Substitutions in an antibody Fv modelled against a PemK/MazF family toxin

The target is a PemK/MazF family toxin from a type II toxin-antitoxin system of the Terrabacteria group. The site spans its N-terminal segment and neighbouring strands, loops and helical turns, where nonpolar patches lie among several arginines.

Target sequence: MSDPIVVGDVVSARFPTQNPQGREQEGIRPALVIGVPQKLGIPRFPLIIVAPMTSDRNQIWAAASPTLYPQLATGEAGLPQNSIILLDQVRAIDSNRIVRYLGSLSSDRYRRIFNSLQTMLLP

Starting Fv: VH: QVQLVQSGAEVKKPGASVKVSCKASGYTLKYQIFEWVRQAPRQGLEWMGEINFHFGSVRLNQKFKDRVTMTRDTSTSTVYMELSSLRSEDTAVYYCARNSEVSPMAYWGQGTLVTVSS VL: DIVMTQTPLSLSVTPGQPASISCRSSQSVEDDYGFNYVYWYLHKPGQPPQLLIYEASNRASGVPDRFSGSGSGTDFTLKISRVEAEDVGVYYCMQIFTDLRTFGGGTKVEIK

Every structure and every effect on binding described here comes from computation rather than experiment. Numbering is sequential along each chain and follows no antibody scheme. Each round alters the parent, the best design so far, which is replaced only by a variant that ranks above it.

Round 1 pairs light-chain D31Y and F97Y. Both original residues rest against target Ile28, and the Phe97 backbone hydrogen-bonds to target Arg14. Where these substitutions are made, predicted affinity slips. The variant cannot be placed reliably, so its contacts offer no explanation.

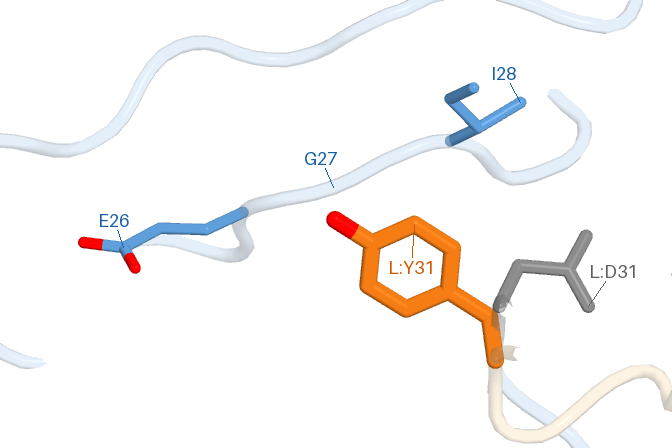
Light-chain D31Y, with the old side chain in gray, the new one in orange, and target Glu26, Gly27 and Ile28 in blue. Dashes in these pictures mark polar contacts in a single prediction; the text goes by what most predictions agree on, which may be fewer bonds.

Round 2 combines heavy-chain K30F and E101R with light-chain F97T. Heavy-chain Lys30 forms a salt bridge with target Asp9 and contacts Asp3 and Tyr101, heavy-chain Glu101 grazes target Arg100, and light-chain Phe97 meets target Arg14 and Ile28. For this combination, modelled binding suffers. No dependable pose emerges, though losing the salt bridge is one plausible cost.

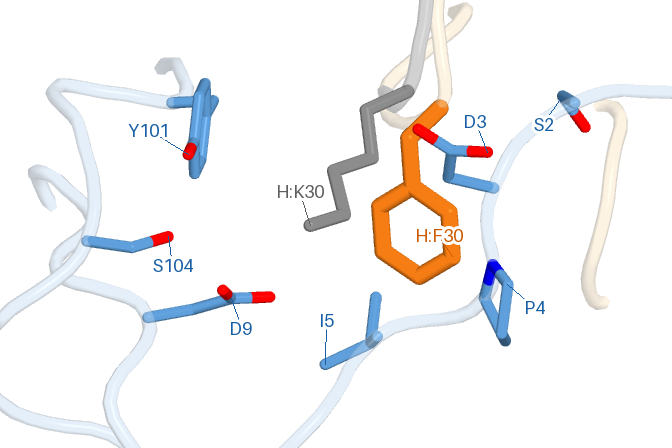
Heavy-chain K30F, laid onto the parent's pose, near target Asp3, Asp9 and Tyr101.

Round 3 makes heavy-chain S57T and R59N. The serine hydrogen-bonds to target Ser95, while the arginine bonds to target Asn96 and lies near the like charge of Arg14. With both in place, predicted binding is weaker than for the parent. The geometry is uncertain, but disturbed hydrogen bonds may outweigh any relief of repulsion.

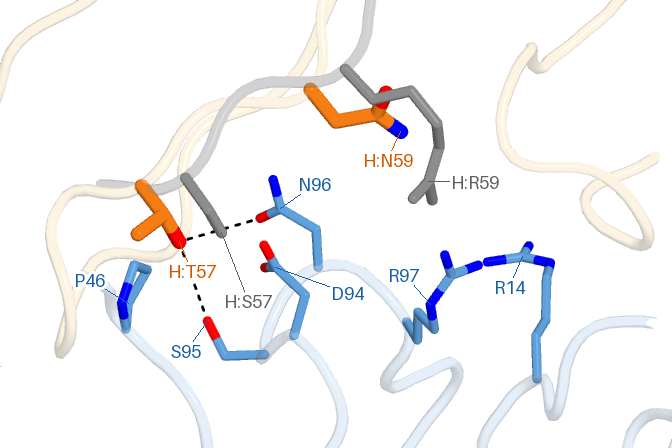
Heavy-chain S57T and R59N beside target Arg14, Ser95 and Asn96.

Round 4 introduces heavy-chain F55L and V58Y with light-chain F35D. Heavy-chain Phe55 sits against target Ile5, Pro46 and Ser95, heavy-chain Val58 brushes target Asn96, and light-chain Phe35 covers target Pro80. In silico, the set should lower affinity. Reduced nonpolar contact could contribute, although the model settles on no clear arrangement.

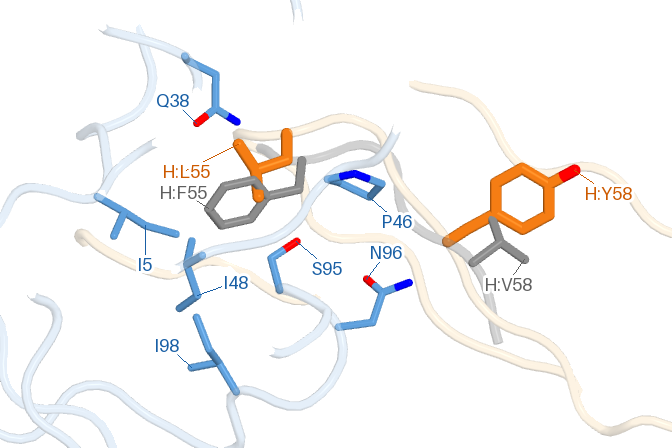
Heavy-chain F55L and V58Y with target Ile5, Pro46, Ser95 and Asn96.

Round 5 tests heavy-chain K30W and V58Y with light-chain Y37M. These replace the lysine paired with target Asp9, the valine near target Asn96 and a tyrosine against target Ile28. Per the model, binding moves downward from the parent. The pose is unresolved, and the missing lysine charge is again only a candidate cause.

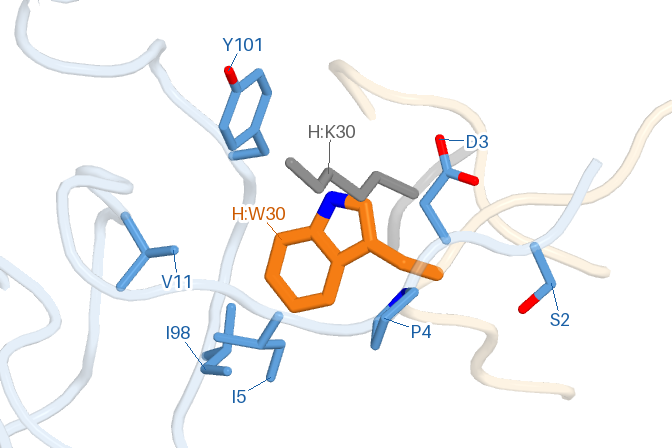
Heavy-chain K30W among target Asp3, Pro4, Ile5 and Tyr101.

Round 6 makes heavy-chain H54R alone, at a histidine in marginal contact with target Ser2. Where arginine takes its place, computed affinity falls. Arginine appears to suit this position less well, but there is no trustworthy structure to show why.

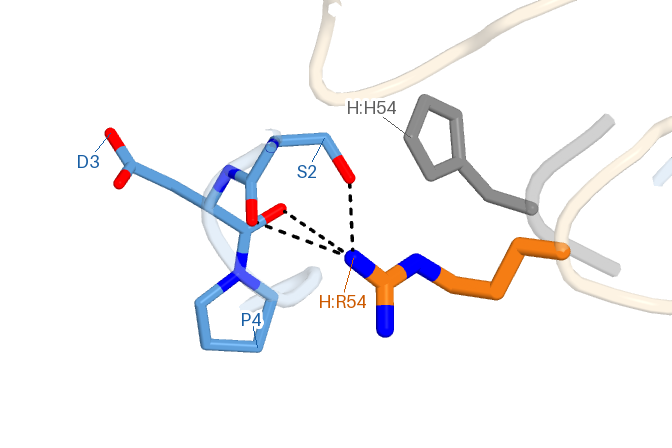
Heavy-chain H54R next to target Ser2, Asp3 and Pro4.

Round 7 makes light-chain F97W alone, changing the ring that lies on target Ile28. In this case predicted binding improves, and the variant becomes the parent. The tryptophan keeps that contact and the backbone bond to target Arg14 while also reaching Gly27, and light-chain Thr98 gains its own backbone bond to Arg14. The broader ring probably covers more of the surface left open by the glycine.

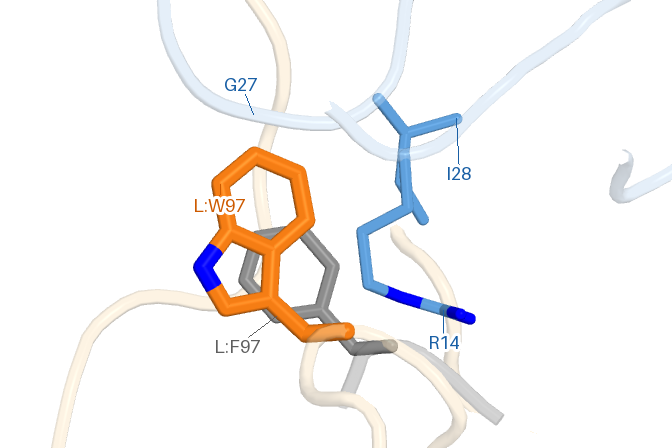
Light-chain F97W with target Arg14, Gly27 and Ile28.

Round 8 pairs light-chain T98Q and D99G. The threonine backbone bonds to target Arg14, and the aspartate forms salt bridges with target Arg14 and Arg97. With these substitutions in place, modelled binding is far weaker than for the parent. No reliable pose is found. Glycine may loosen the loop and remove a countercharge where heavy-chain Arg59 and light-chain Arg101 both crowd target Arg14, but its effect is not isolated.

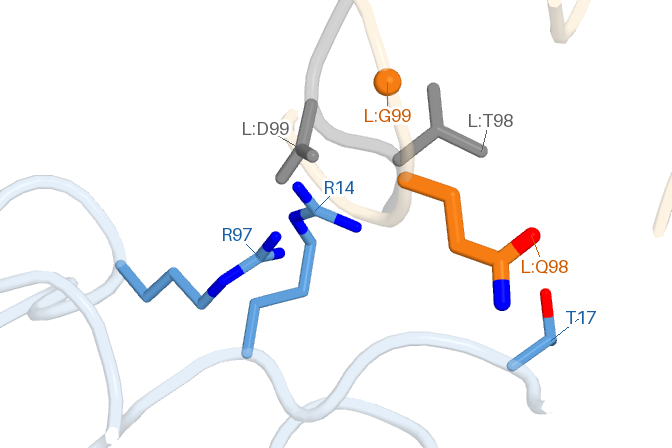
Light-chain T98Q and D99G near target Arg14, Thr17 and Arg97.

Round 9 makes heavy-chain Y31V and H54Y. In the current parent, the tyrosine contacts target Ile5 and Ile98, and the histidine lies on target Pro4. In silico, the pair should raise affinity greatly, and both are carried forward. The valine fits against target Ile98, Arg100 and Tyr101, while the new tyrosine stays on Pro4. Heavy-chain Lys30 gains packing with target Ile5 and Asp9, as does heavy-chain Ile33 with target Val99, although light-chain Glu55 loses its salt bridge to target Arg100. The smaller valine may let the loop settle closer, but either substitution could account for the gain.

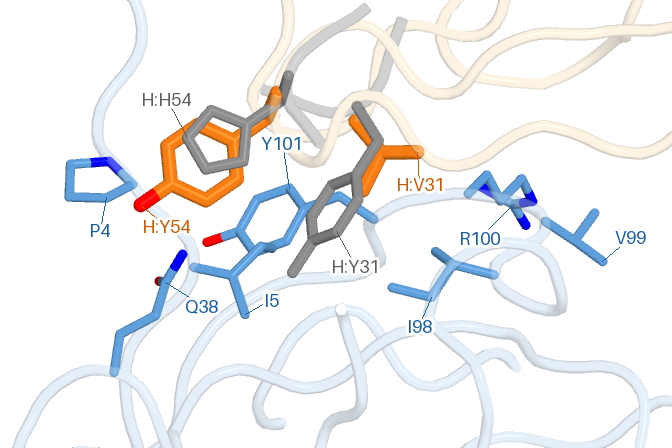
Heavy-chain Y31V and H54Y with target Pro4, Ile98, Arg100 and Tyr101.

Round 10 tests heavy-chain F55Y, at a ring now surrounded by target Ile5, Pro46, Ile48, Ser95 and Ile98. Per the model, binding moves neither up nor down appreciably, so the parent stands. The tyrosine gives up target Ile5 and Ile98, heavy-chain Lys30 also leaves Ile5, and light-chain Asp99 loses its bridge to target Arg14. The remaining aromatic packing apparently suffices.

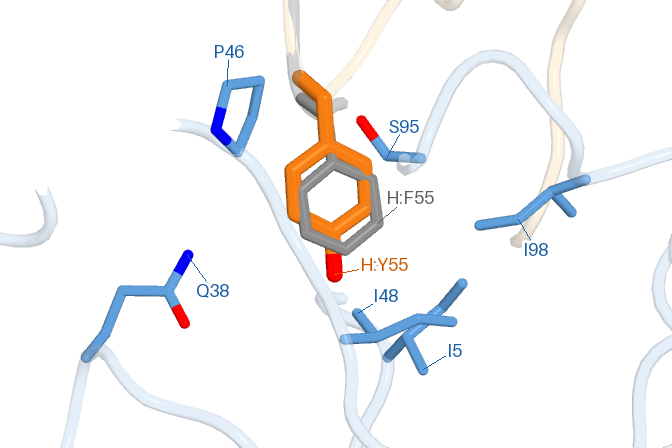
Heavy-chain F55Y among target Ile5, Pro46, Ile48, Ser95 and Ile98.

Round 11 combines heavy-chain V31F, Y54H and E101L. The valine contacts target Ile98, Arg100 and Tyr101, the tyrosine meets Pro4, and the glutamate backbone bonds to Arg100. Where all three are made, predicted affinity drops sharply. The histidine keeps target Pro4, but the phenylalanine trades Tyr101 for Val99 and the leucine loses the backbone bond. Heavy-chain Lys30 and Phe55 leave target Ile5, and heavy-chain Ile33 leaves target Val99. This partly reverses round 9 and suggests that bulk at heavy-chain position 31 holds its neighbours away.

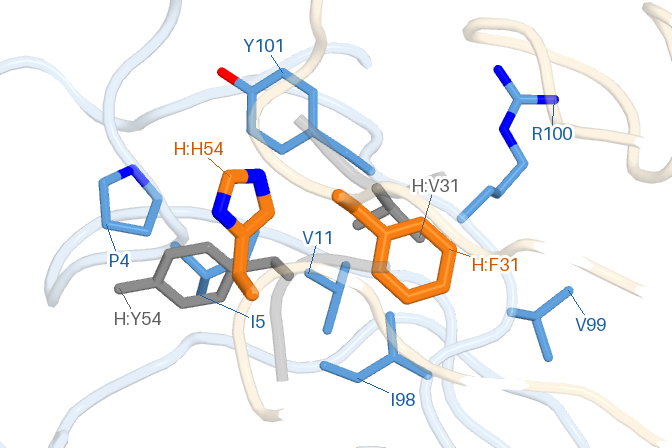
Heavy-chain V31F and Y54H with target Pro4, Ile98, Val99 and Arg100.

Round 12 introduces heavy-chain I33L and S57Q with light-chain F35M. The isoleucine touches target Val99, the serine hydrogen-bonds to target Ser95 and the Asn96 backbone, and the phenylalanine covers target Pro80. For this set, computed binding suffers. The leucine retains target Val99, the glutamine bonds to Asp94 instead, and the methionine finds no lasting contact. Losing the serine's bonds or the ring against the proline could explain the decline.

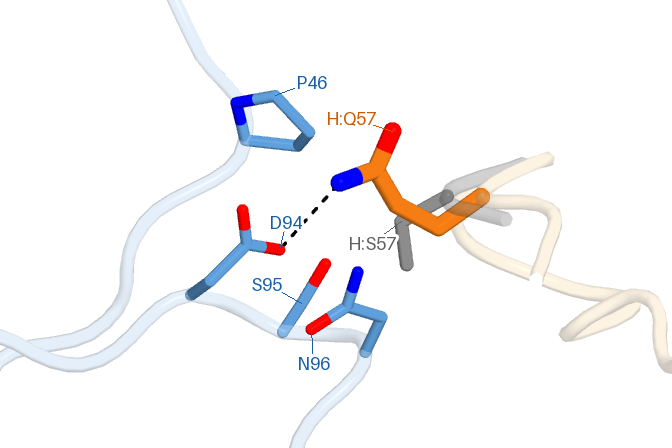
Heavy-chain S57Q beside target Pro46, Asp94, Ser95 and Asn96.

Round 13 makes light-chain D31S, T98L and R101N. The aspartate skims target Ile28, the threonine backbone bonds to target Arg14, and the arginine sits near that same positive side chain. With these in place, predicted binding is stronger than for the parent, and all three are kept. The leucine lies against target Arg14 and Gly27, while the serine and asparagine make only faint contact. Heavy-chain Glu50 now pairs with target Arg14, and light-chain Asp99 loses its salt bridges. Less repulsion and added packing are plausible contributors that this round cannot separate.

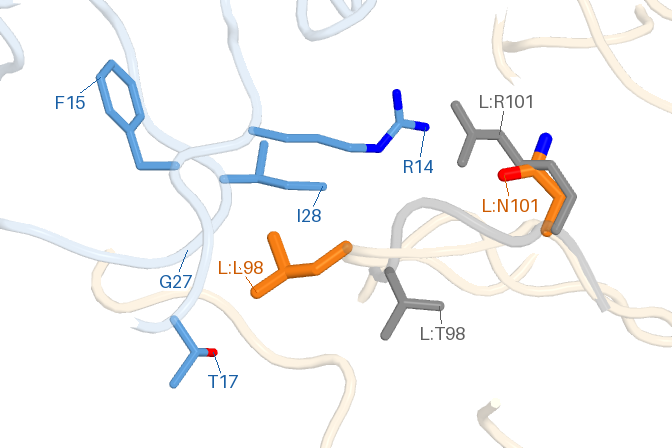
Light-chain T98L and R101N near target Arg14, Gly27 and Ile28.

Round 14 combines heavy-chain L29I and Y54V with light-chain Y33L. Heavy-chain Leu29 scarcely reaches target Ser2, and heavy-chain Tyr54 rests on target Pro4. Light-chain Tyr33 nestles against target Pro30 and Pro80 and hydrogen-bonds with Thr54, Ser55, Gln81 and Ser83. In silico, these substitutions should lower affinity. The valine no longer packs against target Pro4, and light-chain Leu33 keeps some packing but none of the hydrogen bonds. The loss of either tyrosine, or both, is the likely cost.

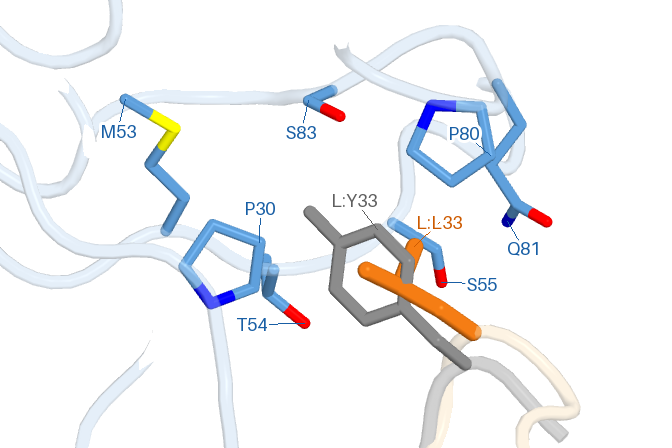
Light-chain Y33L among target Pro30, Thr54, Ser55, Pro80, Gln81 and Ser83.

Round 15 tests heavy-chain I33A with light-chain F35I and L98T. The original residues contact target Val99, Pro80, and Arg14 with Gly27, respectively. Per the model, binding stays about level, and the parent is retained. Packing fades at each site, the threonine backbone bonds to target Arg14, and heavy-chain Glu50 and light-chain Trp97 lose their bonds to it. The contacts do not explain why these losses are tolerated.

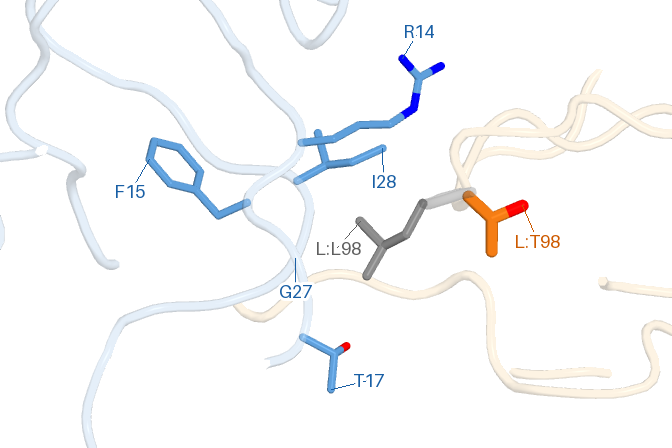
Light-chain L98T beside target Arg14, Gly27 and Ile28.

The best design overall is the round 13 variant, which is predicted to bind far better than the starting Fv. It carries heavy-chain Y31V and H54Y and light-chain D31S, F97W, T98L and R101N.

Final Fv: VH: QVQLVQSGAEVKKPGASVKVSCKASGYTLKVQIFEWVRQAPRQGLEWMGEINFYFGSVRLNQKFKDRVTMTRDTSTSTVYMELSSLRSEDTAVYYCARNSEVSPMAYWGQGTLVTVSS VL: DIVMTQTPLSLSVTPGQPASISCRSSQSVESDYGFNYVYWYLHKPGQPPQLLIYEASNRASGVPDRFSGSGSGTDFTLKISRVEAEDVGVYYCMQIWLDLNTFGGGTKVEIK

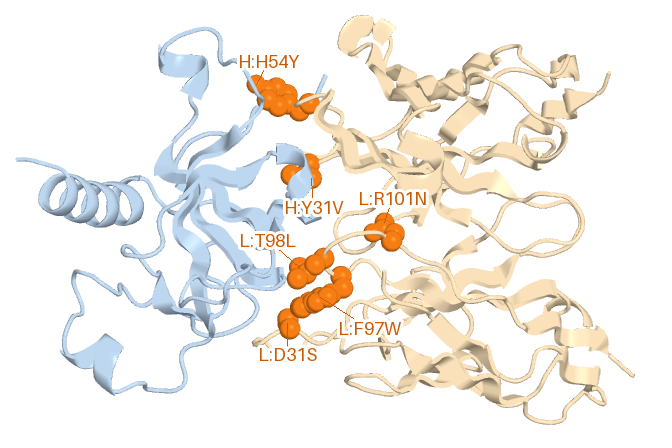
The whole final complex, with the target in pale blue, the binder in pale orange and side chains that differ from the start as orange spheres.

On the heavy chain, the predictions favor lysine at position 30 opposite target Asp9 and a compact valine at 31 against target Ile98, Arg100 and Tyr101. They also favor tyrosine at 54 over target Pro4, phenylalanine or tyrosine at 55 by target Pro46 and Ile48, and a small hydrogen-bonding serine at 57 beside target Ser95.

On the light chain, they favor tyrosine at 33 for its packing and hydrogen bonds around target Thr54 and Ser83, and tryptophan at 97 across target Gly27 and Ile28. Near target Arg14, they favor keeping light-chain Asp99 and having a neutral residue at light-chain 101. Heavy-chain 33 and light-chain 35 and 98 appear more tolerant.

The predictions disfavor arginine at heavy-chain 54, large rings at heavy-chain 30 or 31, leucine at light-chain 33 and glycine at light-chain 99. Only heavy-chain H54R and F55Y and light-chain F97W are tested alone, so the other preferences are inferences from combined substitutions.